# Designing a nanobody against a Chloroflexota NUDIX protein

The target is a NUDIX domain-containing protein from Chloroflexota.

Target sequence: MIGRIRALALAYIRLHDEVLVMQVPDMPADAGLCCRLIGGGIEFGEPSETALCRELAEELGVTVTQAHYLGTVENIFTHQGRPGHELCQIYTVEIEQIAALRARGDAFEVTEENLTNYTALWRPWDDFTSGRATLYPDNVLRLLPGV

Starting nanobody, numbered sequentially along the chain: QVQLQESGGGLVQAGGSLRLSCAASGNIDNIRRTGWYRQAPGKERELVASIAPGDYTRYADSVKGRFTISRDNAKNTVYLQMNSLKPEDTAVYYCAAVVIVPAGRGGIPGKNVVYWGQGTQVTVSS

Backbone model:
């Protein structure tokens, strides 16, 4: 099988002591709540900050006013027997419509471009630092500033 | 409720051009994203192009450089300019609008609803 490395731009979206993440379904029952940062693939010829802003506009309908690069996480995994390899560029963001985004509720549906849905969740940051929930990509917590 | 009216499809020879229009009416203030999708016989419906706030656009690889999505906010209309058409572009083209439905009473979470037009046939002859 010929493997492909995917480049992603992912957003650390914080409001007060909460972060907006996507729920990761189909994890082992004993894994607890599994989440990942919201974002998506970087297109050929597209700067990663542009990809981040585009993905948030497409997924959440919001405008990023500032994005700050935090670092890159390499994520190498096997899912359903298929190998995966991702380079994830992590940003913190300022969002013009952050209050309206919070007002959508503690959990809400997001429709992706392929018309599948995921659940976006506002979670206390402490859920991840305490280990009550897991945040993907692996090892991303070491890059994220605390509340 | 959002209603979408497509127009502009038809029969065209390979190498030709068509411009599709999608006019939106009804409760349009909560449209988060509008896009064009297509479905050829026996195939899954696939994204062709979409446009999001800030005029961010996305295109399927098969149409990049040939198709352009655009928006006229005064007319509440999204266009798909299709140039250099190929027989493999033959499909029914659907306009879709993703609309935010805010959280409801009693803790009902917010969601998105996708509204579809009825579709317009594009046929590209060799």
């Amino acid at each position: 099988m010929i493997g492909r490395i995917r480049a992603l731009a992912l957003a650390y979206i914080r409001l007060h002591d909460e972060v907006l993440v996507m729920q990761v379904p189909d994890m082992p029952a004993d894994a607890g709540l599994c989440c990942r940062l919201i974002g998506g693939g970087i297109e050929f010829g597209e700067p990663s900050e542009t990809a981040l802003c585009r993905e948030l506009a497409e997924e959440l309908g919001v405008t990023v006013t500032q994005a700050h690069y935090l670092g890159t996480v390499e994520n190498i995994f096997t899912h359903q027997g298929r190998p995966g390899h991702e380079l994830c560029q992590i940003y913190t963001v300022e969002i013009e419509q952050i209050a309206a985004l919070r007002a959508r509720g503690d959990a809400f549906e997001v429709t992706e471009e392929n018309l599948t849905n995921y659940t976006a969740l506002w979670r206390p940051w402490d859920d991840f630092t305490s280990g009550r929930a897991t945040l993907y990509p692996d090892n991303v917590l070491r890059l994220l500033p605390g509340v | 409720q959002v209603q979408l009216q497509e127009s502009g499809g038809g029969l065209v020879q390979a190498g030709g051009s068509l411009r599709l229009s999608c006019a939106a009416s009804g409760n349009i203030d909560n449209i988060r994203r509008t896009g064009w999708y297509r479905q050829a016989p026996g195939k899954e419906r696939e994204l062709v192009a979409s446009i999001a706030p800030g005029d961010y656009t996305r295109y399927a690889d098969s149409v990049k450089g040939r198709f352009t999505i655009s928006r006229d906010n005064a007319k509440n209309t999204v266009y798909l300019q299709m140039n250099s058409l190929k027989p493999e572009d033959t499909a029914v083209y659907y306009c879709a609008a993703v609309v935010i439905v805010p959280a409801g009473r009693g803790g009902i979470p917010g969601k998105n609803v996708v509204y579809w037009g009825q579709g317009t046939q594009v046929t590209v002859s060799s």

All structures and outcomes here are computed rather than measured, so real binding may differ.

## The CDR loops against the target's helices and strands

Problem: Binder R33 hydrogen-bonds to the backbone of target E58, T111 and E112, while P53 rests on target G61 and P109 grazes target A107. Is the effect of R33K/P53R/P109Y on affinity positive, negative or null?

Solution: Strongly negative, by prediction. The variant has no reliable placement on the target. Lysine may fail to reproduce arginine's several hydrogen bonds, though any of the three mutations could contribute.

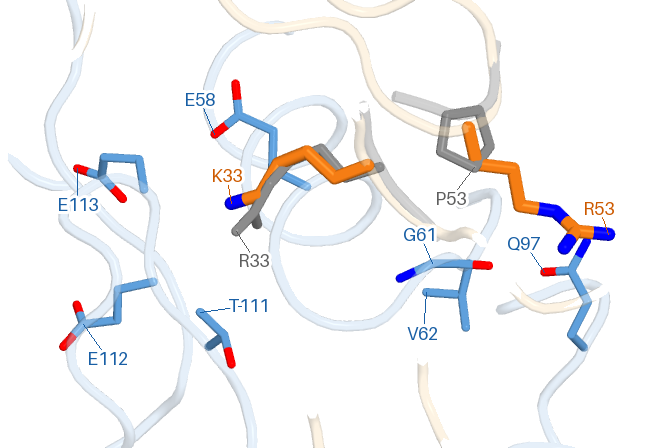
R33K and P53R, old side chains gray and new ones orange, with target residues including E58, G61 and T111 in blue. The close-ups each come from a single predicted structure, whose polar contacts are dashed; only those that persist from model to model count as bonds in the text.

Problem: Binder R32 hydrogen-bonds to the backbone of target E59 and T111. Binder T57 brushes target R54 and E58, and V114 skims target T111 and L115. Is R32G/T57D/V114P bad news for binding?

Solution: Yes, predicted binding is far worse, with no dependable pose. Glycine removes a contacting side chain, aspartate may repel target E58, and proline may distort CDR3.

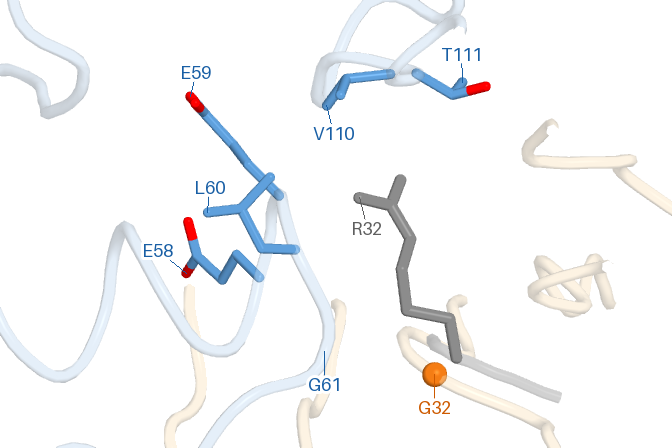
R32G beside target E59, L60, G61 and T111.

Problem: Binder I100 lies against target R104, while binder G54 and I108 make no consistent contact. Is G54E/I100V/I108R likely to hurt the interaction?

Solution: No, it is predicted to help, and this variant becomes the current lead. In CDR2, E54 touches and hydrogen-bonds to target T63. Binder V100 still meets target R104, and binder R108 finds no steady partner. Binder R32 and N112 gain hydrogen bonds to target L60 and E109, respectively, and P109 settles onto target A107. The added polar contact with T63 plausibly helps, but no mutation is tested alone.

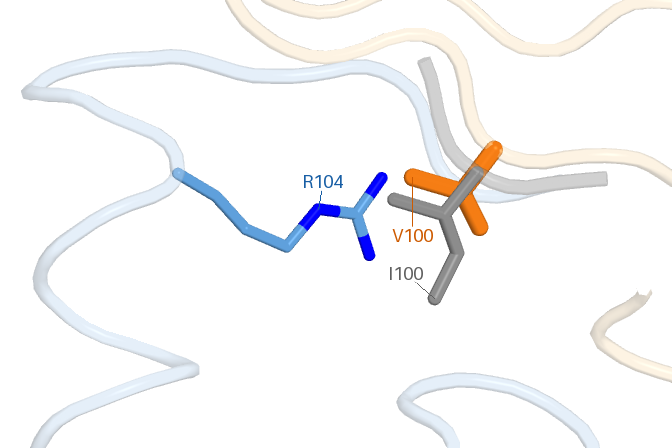
I100V beside target R104.

## Contacts with the target's backbone

Problem: Binder R33 bridges the target's helix and strand, G110 pairs backbone to backbone with target A107 and E109, and K111 leans on target E109. How does R33K/G110S/K111R change binding?

Solution: It erodes predicted binding. Binder K33 gains a salt bridge to target E113 but loses the bond to target E112. Binder S110 trades strand pairing for a hydrogen bond to target R104, R111 makes only glancing contact, and R32 loses its bond to target E59. The new contacts apparently cannot replace the backbone bonds.

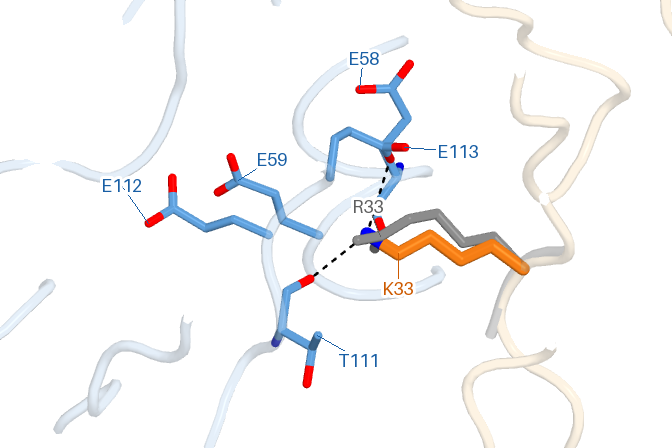
R33K near target E58, T111, E112 and E113.

Problem: Binder R33 holds the target's backbone, while P53 only skims target A57 and G61. What is the binding consequence of R33K/P53R?

Solution: Greatly reduced binding is predicted, and no credible complex emerges. The pair thus fares badly without P109Y too. Suspicion falls on the recurring lysine, which is shorter than arginine and lacks its broad guanidinium group.

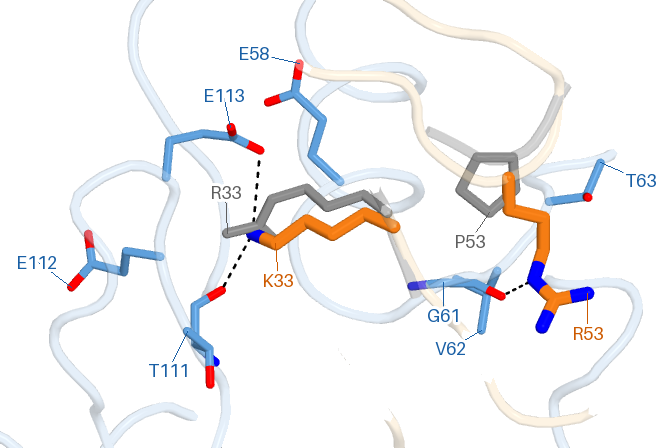
R33K and P53R near target E58, G61, T63 and E112.

Problem: Binder E54 hydrogen-bonds to target T63, V98 touches target T111, and K111 meets target E109. Does E54D/V98L/K111R reduce affinity?

Solution: Yes, predicted affinity drops sharply, leaving the contacts uncertain. Aspartate may be too short to reach target T63, or leucine may crowd the target's strand.

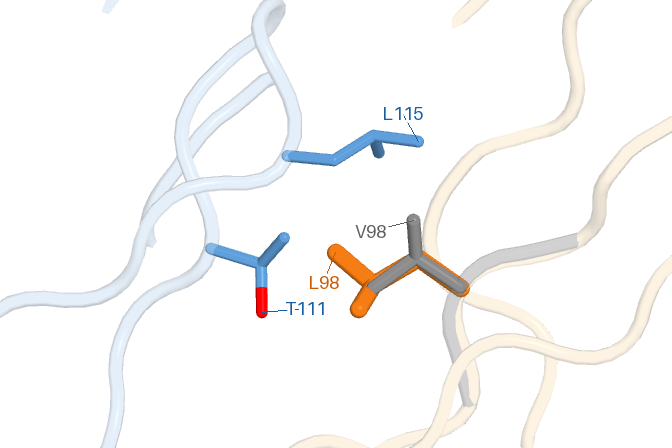
V98L, overlaid on the current lead's pose, near target T111 and L115.

Problem: Binder R33 and G110 both hydrogen-bond to the backbone of the target's strand. Is the effect of R33K/G110S positive, negative or null?

Solution: Strongly negative in the prediction, with no trustworthy pose. Both mutations may loosen the hold on that strand. The same pair fares less badly with K111R added, although that arginine's faint contacts do not explain why.

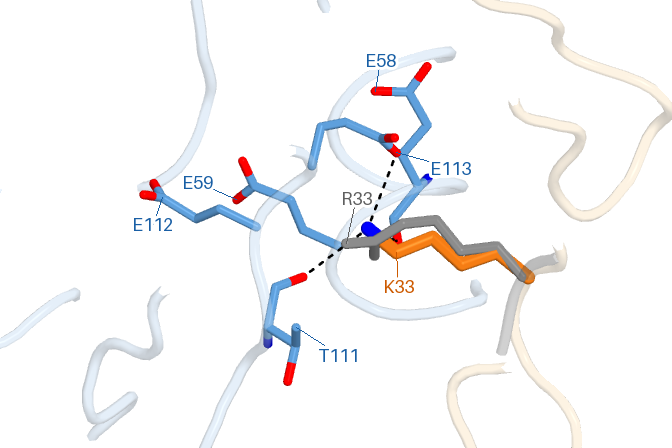
R33K beside target E58, E59, T111 and E112.

## Around the target's charged helices

Problem: Binder R58 forms salt bridges with target E43, E55 and E58. Binder E54 bonds to target T63, and binder S50 has no regular partner. Is S50N/E54S/R58K bad news for binding?

Solution: Yes, modelled binding is much weaker, without a settled pose. Lysine keeps the charge but may span the three glutamates less well, and serine may fall short of target T63.

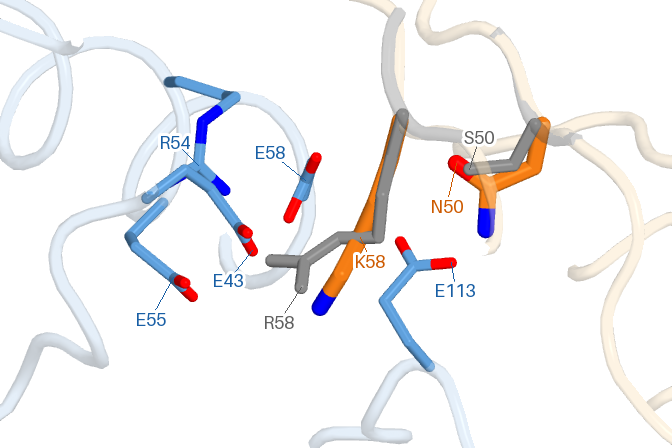
R58K and S50N, overlaid on the current lead's pose, near target E43, E55, E58 and E113.

Problem: Binder R32 bonds to the backbone of target E59 and L60 and rests against target L60 and G61, while binder S50 lacks a steady contact. Is R32V/S50D likely to hurt the interaction?

Solution: Yes, it is expected to hurt badly, and the binder cannot be placed reliably. Valine cannot make arginine's side-chain hydrogen bonds, and aspartate may be repelled by target E58 and E113.

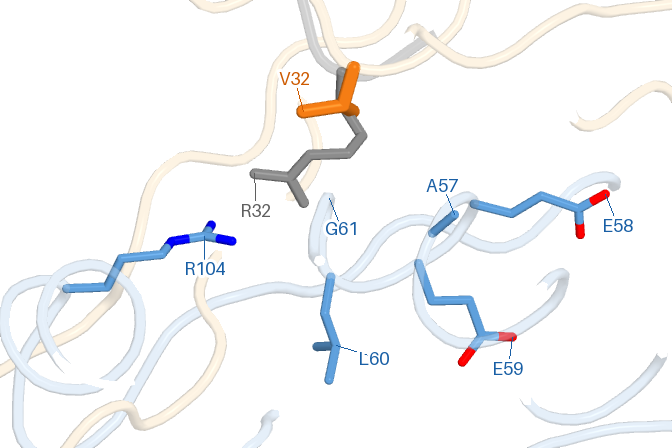
R32V, overlaid on the current lead's pose, near target E59, L60, G61 and R104.

Problem: Binder R58 engages the target's glutamate cluster, and G110 pairs with the target's strand. How does R58Y/G110K change binding?

Solution: It severely erodes predicted binding, yielding no convincing complex. Tyrosine cannot form the salt bridges, and lysine may not fit where glycine approaches the strand.

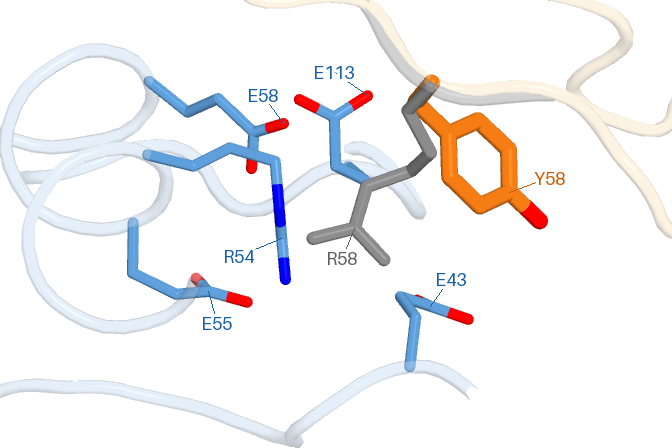
R58Y, overlaid on the current lead's pose, near target E43, E55 and E58.

Problem: Binder Y56 lies across target C53, R54 and A57, whereas binder S50 has no stable partner. What does S50V/Y56D mean for binding?

Solution: Much reduced binding is expected, with the arrangement unresolved. A small, charged aspartate probably covers the helix poorly compared with an aromatic ring, though valine may share the blame.

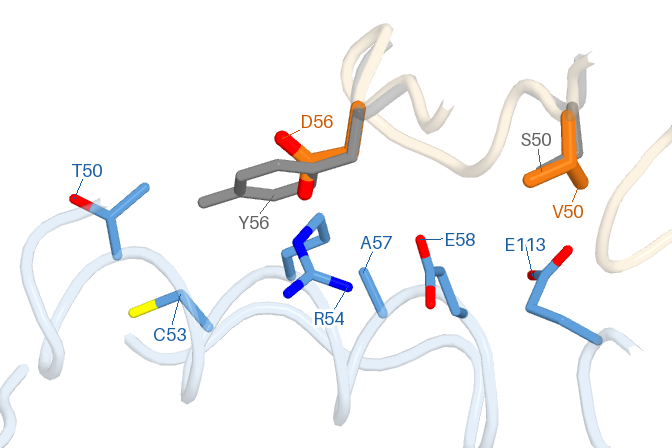
Y56D and S50V, overlaid on the current lead's pose, near target C53, R54, A57 and E113.

Problem: Binder T57 grazes target R54, and V100 sits against target R104. Does T57Q/V100Y reduce affinity?

Solution: Yes, computed affinity falls steeply, and no clear pose remains. Binder position 100 accommodates isoleucine and valine, so tyrosine may be too bulky. The glutamine's role is unknown.

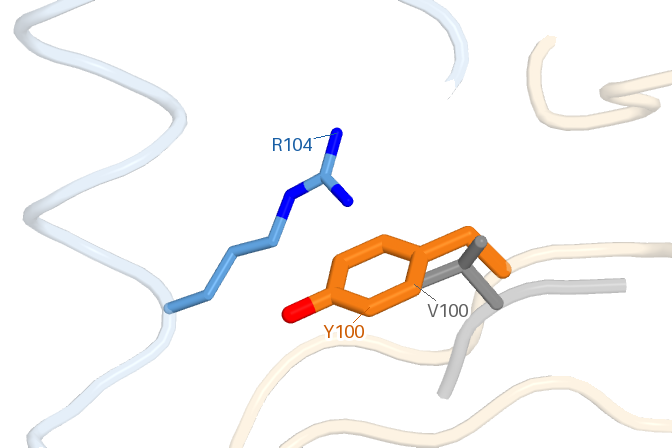
V100Y beside target R104.

## The target's G61–T63 loop and neighbouring surfaces

Problem: Binder R32 bonds to the backbone of target E59 and L60 but sits near the like charge of target R104. Binder P53 hardly reaches target A57 and G61. Is the effect of R32I/P53R positive, negative or null?

Solution: Strongly positive, by prediction, and this variant becomes the current lead. Binder R53 hydrogen-bonds to the backbone of target G61 and lies along target V62 and T63, while I32 keeps contact with target G61. Binder R33, A52 and N112 gain packing, though V98 and P109 lose theirs and N112 loses its bond to target E109.

Better coverage of the loop and less repulsion may together explain the gain. Arginine is evidently dispensable at binder position 32, and the earlier losses with P53R may reflect its companion, R33K.

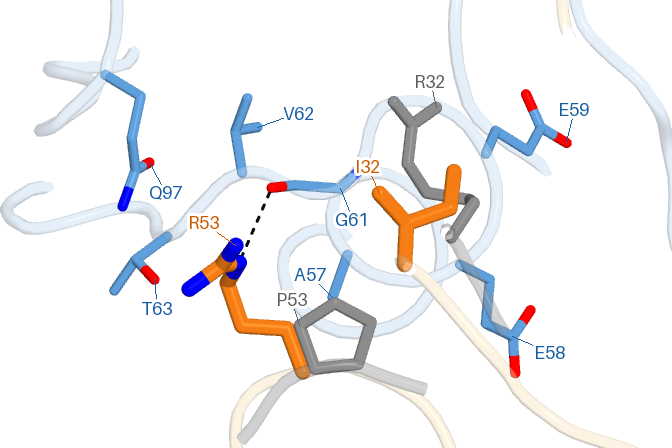
R32I and P53R beside target E59, G61, V62 and T63.

Problem: Binder Y56 still covers target C53, R54 and A57, and G110 pairs with the backbone of target E109. Is Y56E/G110M bad news for binding?

Solution: Yes, predicted binding is far poorer, with no reliable docking. As before, losing the ring may weaken helix packing, and replacing glycine may disrupt strand pairing.

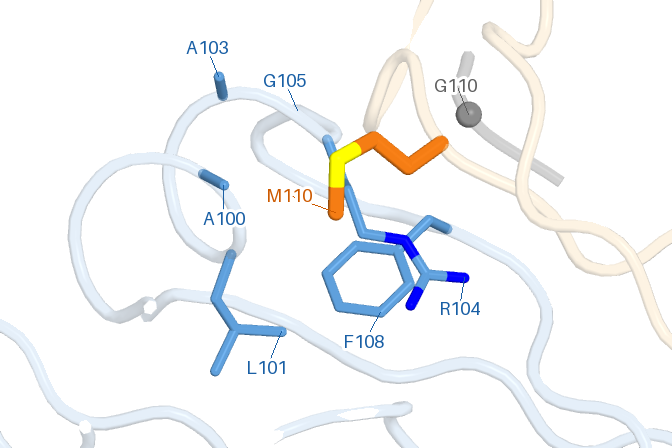
G110M, overlaid on the current lead's pose, near target A103, R104 and F108.

Problem: Binder E54 bonds to target T63, Y56 covers the target's helix, and N112 bonds to target R104 while touching target T111. Is E54R/Y56A/N112H likely to hurt the interaction?

Solution: Yes, it is predicted to hurt. Binder R54 swaps the hydrogen bond to target T63 for a salt bridge with target E96, and H112 bonds to the backbone of target E109 and T111. However, binder A56 touches only target R54, and binder R53 loses its packing against target V62 and T63. The lost packing probably outweighs the new polar contacts.

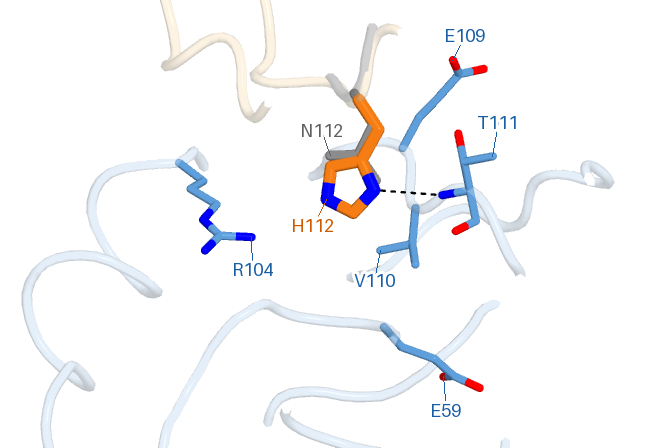
N112H near target R104, E109, V110 and T111.

## The whole interface

The best design carries R32I/P53R/G54E/I100V/I108R. It is predicted to bind far better than the start, with moderate confidence in the modelled interface.

Final sequence: QVQLQESGGGLVQAGGSLRLSCAASGNIDNIIRTGWYRQAPGKERELVASIAREDYTRYADSVKGRFTISRDNAKNTVYLQMNSLKPEDTAVYYCAAVVVVPAGRGGRPGKNVVYWGQGTQVTVSS

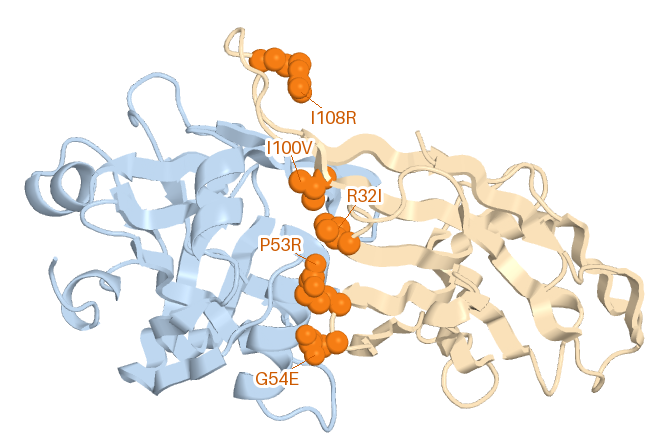
The final complex, target pale blue and binder pale orange, with side chains that differ from the start as orange spheres.

Because the mutations come in groups, preferences at single positions are inferences. The predictions favor arginine at binder position 33 to link the target's helix and strand, and at 58 to meet target E43, E55 and E58. They also favor tyrosine at binder position 56 for helix packing, glycine at 110 for strand pairing, and a modest aliphatic side chain at 100. Binder I32, R53 and E54 together suit the target's G61–T63 loop, while framework residues Y37, L47 and W116, never varied, contact target E113 or L115.

The predictions disfavor combinations that put lysine at binder position 33 or 58, remove the ring at 56, add bulk at 100 or replace glycine at 110.